Mutating a nanobody against a Pseudomonas single-stranded DNA-binding protein

Our target was the single-stranded DNA-binding protein from Pseudomonas, with this sequence: MELKVEVEGIKKSGVSKSNTPYFILACYVVLPGVKHPQACDLFSDKALNPGTYDVPAAFSIKENRPHFELKLSEAKGSKIGQAA

The starting nanobody, numbered sequentially along its chain, was: QVQLVESGGGLVQAGDSLRLSCAASGLSLSYGAVGWFRQAPGREREFVASILGPEDDTYGTDSVKGRFAISRDNAKNTMYLQMNSLKPEDTAVYYCAAQGEGPGKGGYDYWGQGTQVTVSS

The two are predicted to dock like this:
């Protein structure tokens, strides 16, 4: 299952305790059964350029609870915002 | 083809300064994460400093804070490490590293060949 995610840009960046970069991306996500894209901040360990991506989504049960994951590392997508 | 090329290393005395450069081709240094790492003989490679774009937020490991400053020149696609008040313990091979563009695994995908910095007492 893939969801359409529109990345608008980097809202926040930082370095973890293990000195790896992370980013909070300002996004809109097209959810199944919802008419309009929904604003959402997404964690990513990569800085995705602004653009539209197809992002694998997974649903599972984790510790006896529903769990939803957008796999940004497996996204496929846009060259919009790529440096000239 | 992505290429990162370090320059500016050398032999200096304790208390001296050096500026390292990392010139990139095939990859823009302006958006994602770019950084410097170092490795002394017999030790694991360690993080030194990073600059995260596009807002140029900078980070440095505690042992270099106040002495080293990272910057970049987007027009030249080049990152710099200004190293001041050098100490013998800063002796290492310094590597430029960059995160790849687009989706994929996090961390640093591309690495330069390294430049030697030697600080004598």

All the structures and effects that follow were predicted by computation, and none was measured in an experiment.

We began in the nanobody's CDR3 with E101P+G102V+G104S. Glu101 only grazed target Lys46, while Gly102 and Gly104 used their backbones to hydrogen-bond with target Lys46 and Ser73, respectively. The modelled interface deteriorated, and the starting design remained the parent sequence, the one on which further mutations were made. The mutant could not be placed reliably on the target. The loop may have needed glycine's flexibility somewhere, but no single mutation could be blamed.

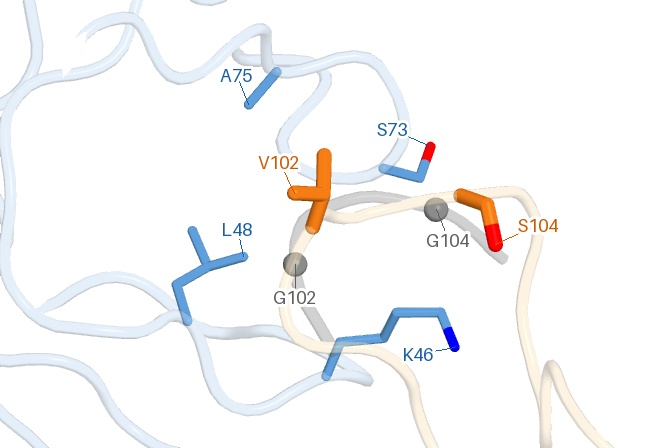
G104S and G102V near target Lys46, Leu48 and Ser73, with old side chains gray, new ones orange and target residues blue. Each close-up shows one of several predicted models, with close polar atoms joined by dashes; the discussion ignores those that don't recur across predictions.

Next came S50D+G106N+Y108R. Ser50 in CDR2 brushed target Val15, and in CDR3, Gly106 lightly touched target Asp45 and Lys46 while Tyr108 rested against target Pro21. This mutant was expected to be a much weaker binder. Its position was too uncertain to reveal new contacts, although introducing charges beside the nonpolar valine and proline could have been costly.

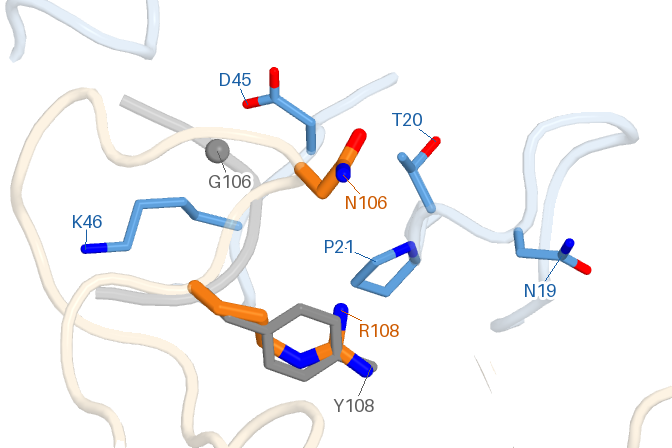
G106N and Y108R, overlaid on the parent's pose, with target Pro21, Asp45 and Lys46.

L52F changed a single CDR2 residue, a leucine nestled among target Ser13, Gly14, Pro21 and Phe23. The substitution was computed to be unfavorable, and it gave no dependable binding geometry. Since phenylalanine is also hydrophobic, the likely problem was shape, with a large, flat ring fitting this spot less well than leucine.

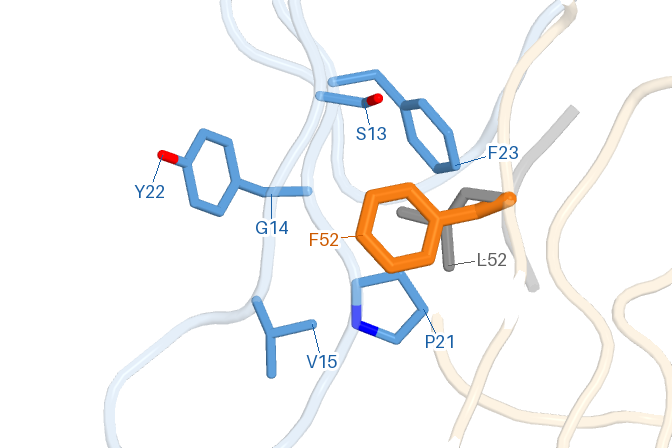
L52F among target Ser13, Gly14, Pro21 and Phe23.

Y31M+Y59E+G104M involved all three loops. Tyr31 in CDR1 lay against target Ile10 and the stretch from Ala47 to Pro50, hydrogen-bonding to the Leu48 backbone. Tyr59 in CDR2 bonded to the target's Ser13 backbone and touched Gly14 and Val15, while Gly104 paired with target Ser73. These mutations were expected to reduce affinity sharply. No trustworthy complex emerged. Losing the broad aromatic surface of Tyr31 was a plausible cause, though it could not be separated from the others.

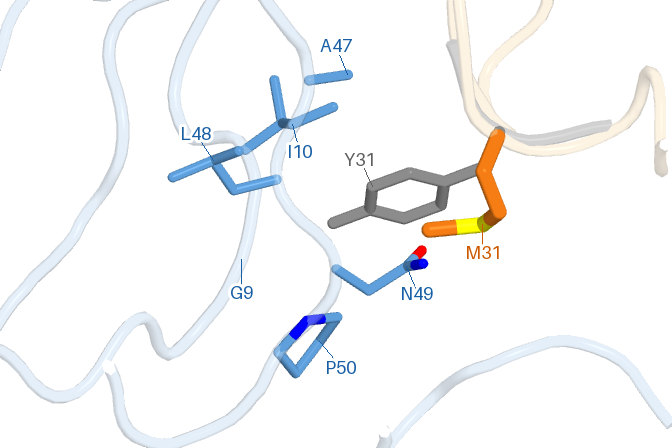
Y31M, superimposed on the parent's pose, with target Ile10 and Ala47 through Pro50.

Then E101P was tried alone, replacing the CDR3 glutamate that scarcely reached target Lys46. The modelled interface was essentially unchanged, so the parent sequence stayed. Proline made only glancing contact with target Lys46 and Asn49. Its tolerance here suggested that the first mutant had suffered from one or both glycine replacements, or from combining them with proline.

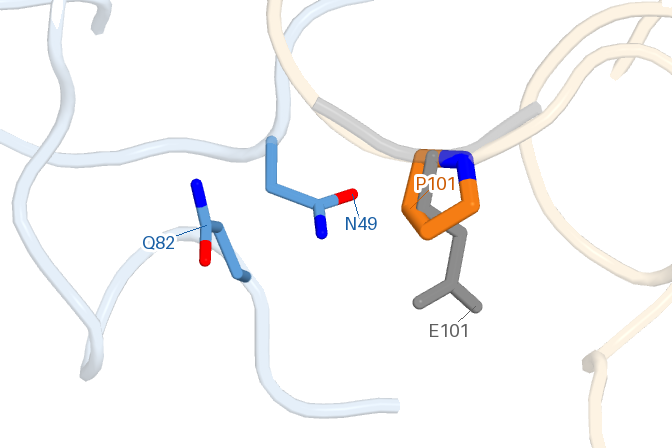
E101P beside target Asn49 and Gln82.

In E55H+Y59K+G102T, the CDR2 residue Glu55 had no consistent partner, Tyr59 ran along target Ser13 to Val15, and Gly102 bonded through its backbone to target Lys46. The modelled interface improved, and this mutant became the parent sequence. His55 packed against target Ile10 and Lys11. Lys59 still touched target Val15 and now hydrogen-bonded to the Ser16 backbone and to Asn19. Thr102 kept the bond to Lys46, and the binder's unchanged Glu101 gained one to target Asn49. A ring offering new packing and a flexible amine reaching polar partners may both have helped, but neither was tested alone.

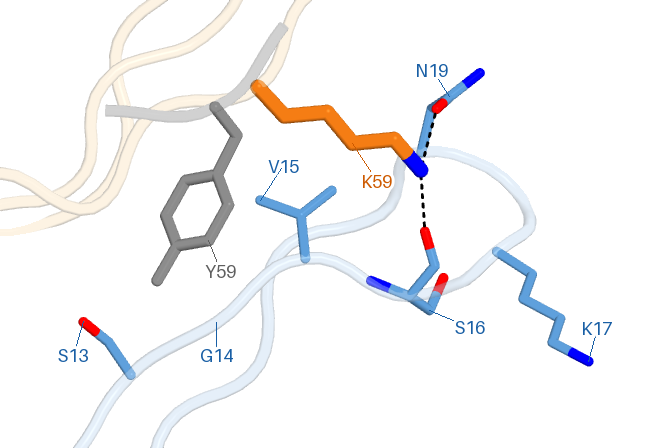
Y59K along target Ser13 through Lys17 and Asn19.

D109E lengthened the CDR3 aspartate that formed a salt bridge with target Lys46. It was computed to be neutral and was not carried forward. Glutamate made the same bridge, so either length of acidic side chain apparently suited the flexible lysine.

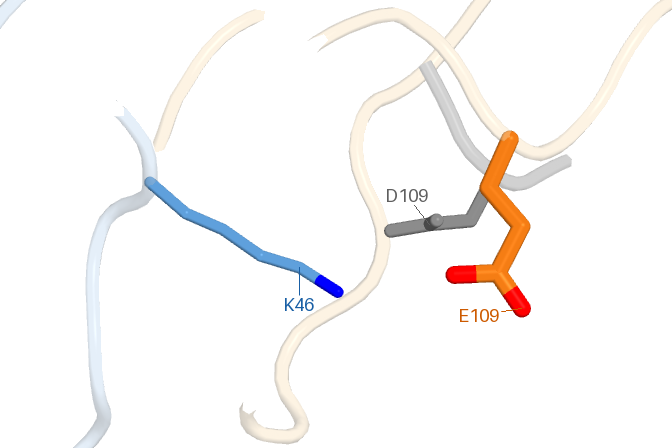
D109E next to target Lys46.

We turned to G32A+P103Q+G107Y. Gly32 in CDR1 skimmed target Ile10, Phe23 and Ala47. In CDR3, Pro103 sat against target Leu48, Tyr53 and Ala75, and Gly107 had no lasting contact. A far weaker binder was expected, and the model could not settle on a placement. Polar glutamine may have matched proline's largely hydrophobic patch poorly, or there may have been little room where the glycines had been.

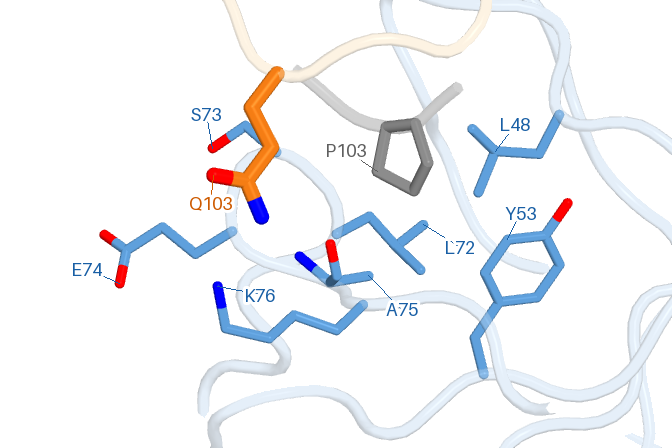
P103Q, laid onto the parent's pose, with target Leu48, Tyr53 and Ala75.

L52N+H55D+K59Y stayed within CDR2. Leu52 covered target Ser13 to Val15, Pro21 and Phe23, His55 met target Ile10 and Lys11, and Lys59 engaged target Val15, Ser16 and Asn19. The combination was computed to be strongly unfavorable. No new contacts could be assigned with confidence. Tyrosine at 59 had been accommodated in the starting design, so suspicion fell more on the polar asparagine in a hydrophobic site and on the loss of the histidine ring.

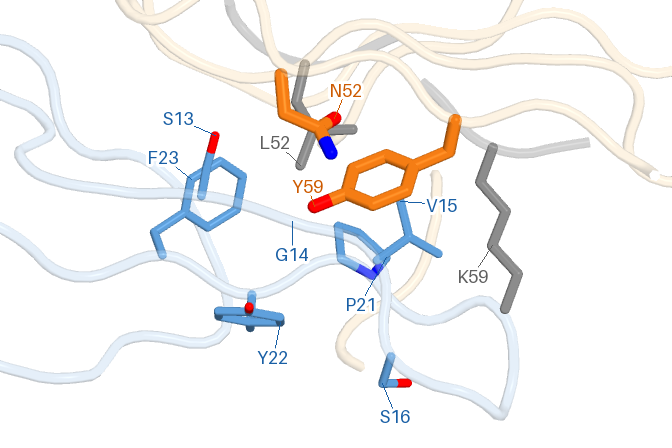
L52N and K59Y with target Ser13 through Ser16, Pro21 and Phe23.

G100A added a methyl group to a CDR3 glycine that only just touched target Lys46 and Ala47. It was expected to enhance affinity, and it entered the parent sequence. Ala100 made a backbone hydrogen bond to target Lys46, and neighboring Glu101 exchanged its earlier bond to target Asn49 for one between their backbones, although His55 lost contact with target Ile10. Because the gains involved the main chain, alanine probably acted by steadying a useful loop conformation.

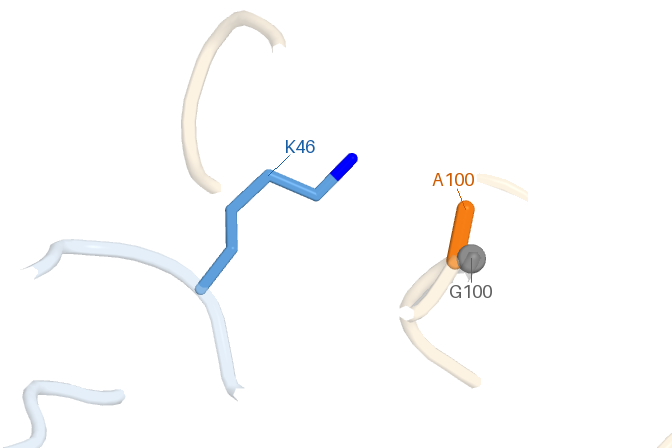
G100A beside target Lys46.

With S50N+E101P+Y108I, we revisited Ser50, at the edge of target Val15, Glu101, with its backbone bond to target Asn49, and Tyr108, against target Pro21. This mutant was expected to be a stronger binder and took over as the parent sequence. Pro101 kept the backbone bond and also packed against Asn49. Asn50 merely grazed target Val15, Asn19 and Pro21, and Ile108 had no steady partner. Elsewhere, His55 regained target Ile10, while Gln99 lost its bond to target Ala47. Proline, neutral earlier, may have suited the loop better beside Ala100, but the other mutations could also have contributed.

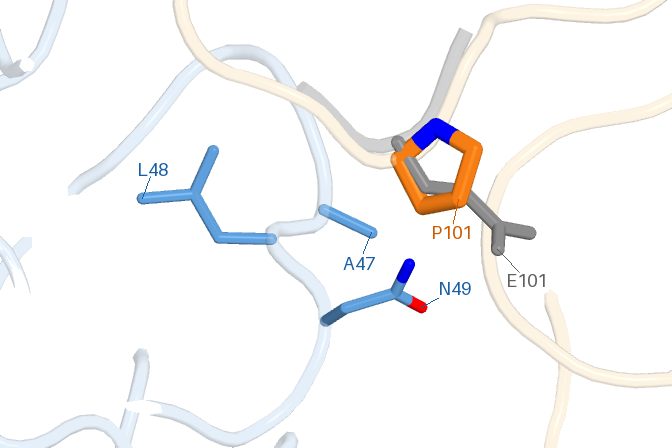
E101P with target Ala47, Leu48 and Asn49.

N50L+T102W+G104K replaced the lightly engaged Asn50 along with Thr102 and Gly104, whose backbones bonded to target Lys46 and Ser73. Here the modelled interface deteriorated greatly. Leu50 packed against target Val15, Trp102 touched target Ala84, and the backbone bond to Lys46 now came from Lys104, which no longer paired with Ser73. That rearrangement suggested that the bulkier side chains had displaced the tip of CDR3.

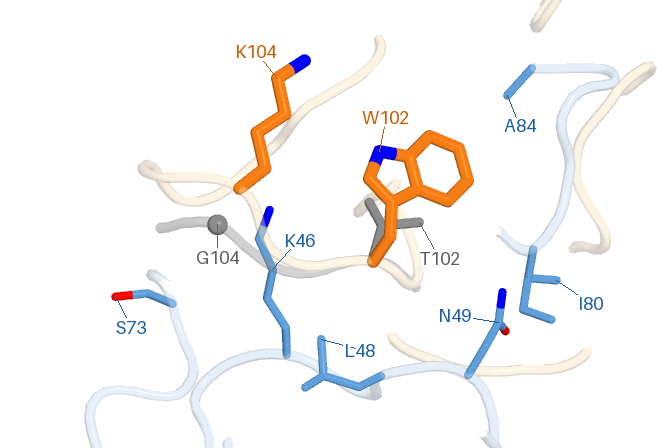
T102W and G104K with target Lys46, Ser73 and Ala84.

Q99E altered the CDR3 glutamine that hydrogen-bonded to the backbone of target Asp45 and leaned on Lys46. This one mutation was expected to reduce affinity severely. There was no reliable structure to inspect, but chemistry offered an explanation. Glutamine's amide can donate a hydrogen bond to a backbone carbonyl, whereas glutamate cannot, and it would also bring a negative charge near Asp45.

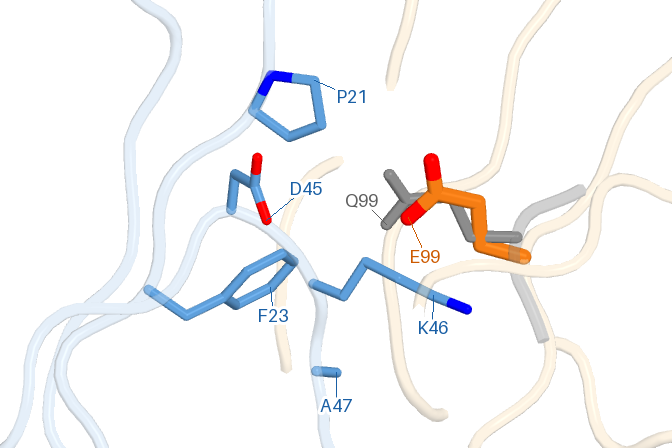
Q99E, overlaid on the parent's pose, with target Asp45, Lys46 and Ala47.

G32S+L52I+G53L centered on target Phe23. Leu52 packed against it and the surrounding patch, while Gly32 in CDR1 and Gly53 in CDR2 made faint contact with both Phe23 and target Ile10. The result was computed to be highly unfavorable, with the binding arrangement left unresolved. Side chains at the glycine positions could have crowded the target, and isoleucine's different branching might have disturbed the fit.

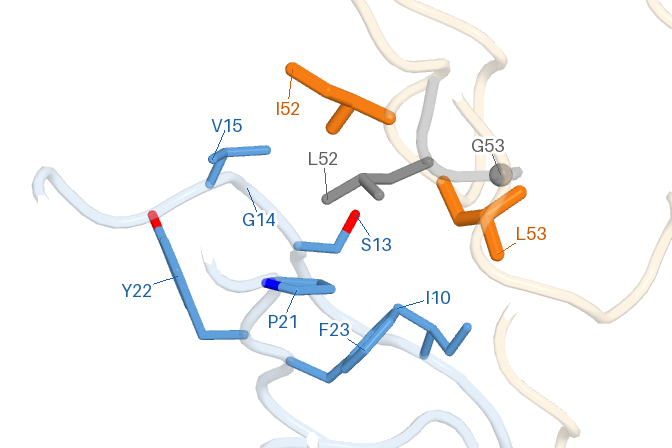
L52I and G53L near target Ile10, Val15, Pro21 and Phe23.

P101L exchanged the CDR3 proline that both touched target Asn49 and bonded to its backbone. The mutant was expected to be a weaker binder. Leu101 preserved those interactions and added target Ala47. Meanwhile, binder Ala33 gained contact with target Phe23, and Tyr31 lost its contact with target Asn49. These contacts did not clearly explain the decline, which may have reflected the loss of proline's rigidity.

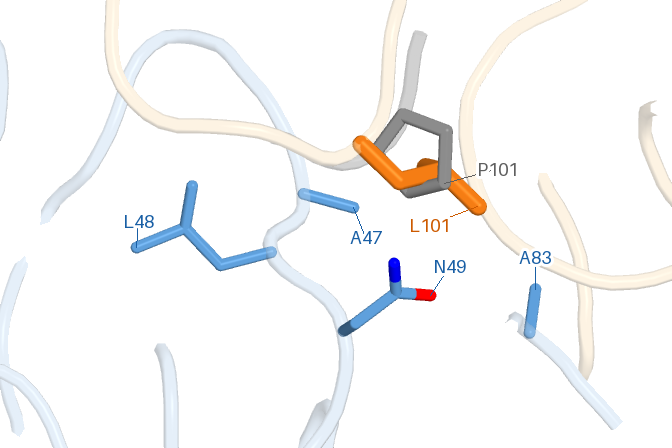
P101L beside target Ala47, Leu48 and Asn49.

G32L+P101G+P103L affected Gly32, close to target Ile10, Phe23 and Ala47, together with Pro101 at target Asn49 and Pro103 on target Leu48, Tyr53 and Ala75. The modelled interface deteriorated markedly, and no convincing orientation was found. Removing both prolines may have loosened CDR3, while leucine at 32 may have been too large for the space.

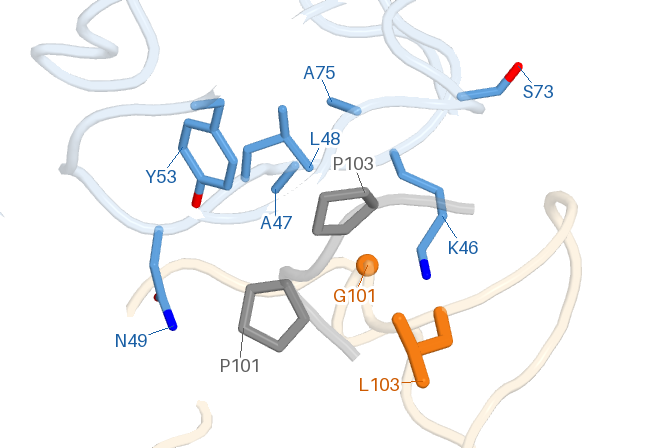
P103L and P101G, superimposed on the parent's pose, with target Leu48, Asn49, Tyr53 and Ala75.

P103R changed only the proline seated on target Leu48, Tyr53 and Ala75. It was expected to reduce affinity greatly. The arginine's contacts could not be established, but a long, charged side chain was probably a poor substitute for a compact ring on this patch. That reading also fitted the mutants carrying glutamine or leucine here, both of which lacked the ring.

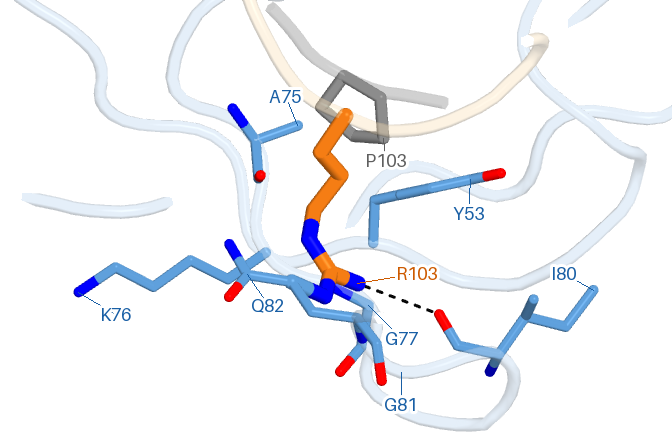
P103R near target Tyr53, Ala75 and Lys76.

The best design overall was therefore the parent sequence carrying S50N+E55H+Y59K+G100A+E101P+G102T+Y108I. It was expected to be a much stronger binder than the starting nanobody, although confidence in its modelled interface was only moderate.

Its sequence was: QVQLVESGGGLVQAGDSLRLSCAASGLSLSYGAVGWFRQAPGREREFVANILGPHDDTKGTDSVKGRFAISRDNAKNTMYLQMNSLKPEDTAVYYCAAQAPTPGKGGIDYWGQGTQVTVSS

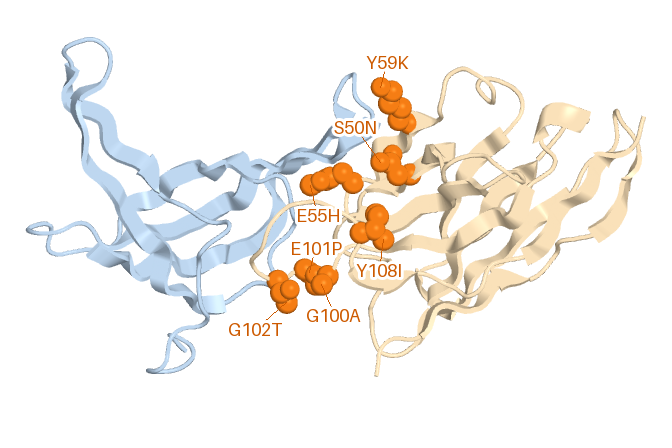
The whole final complex, with the target pale blue, the binder pale orange and the side chains that differ from the start as orange spheres.

So what did this target want from a binder? The predictions favored closely fitting hydrophobic side chains, with Leu52 against target Val15, Pro21 and Phe23, and Pro103 against target Leu48, Tyr53 and Ala75. They also favored a neutral hydrogen-bond donor, Gln99, at the backbone of target Asp45, followed by a small Ala100 and a rigid Pro101 that presented their backbones to target Lys46 and Asn49. Single mutations supported each of these choices, though proline's advantage at 101 depended on the comparison. At binder position 109, either acid served as a partner for target Lys46.

With less certainty, because the evidence came from combinations, the predictions favored aromatic Tyr31 across target Ile10 and Ala47 to Pro50, His55 beside target Ile10 and Lys11, and Lys59 reaching target Ser16 and Asn19. They argued against an aromatic ring at binder position 52, an acid at 99 and the loss of proline at 103. They also favored leaving the binder's glycines at 32, 53 and 104 alone, since every mutant that gave one of them a side chain was computed to be unfavorable.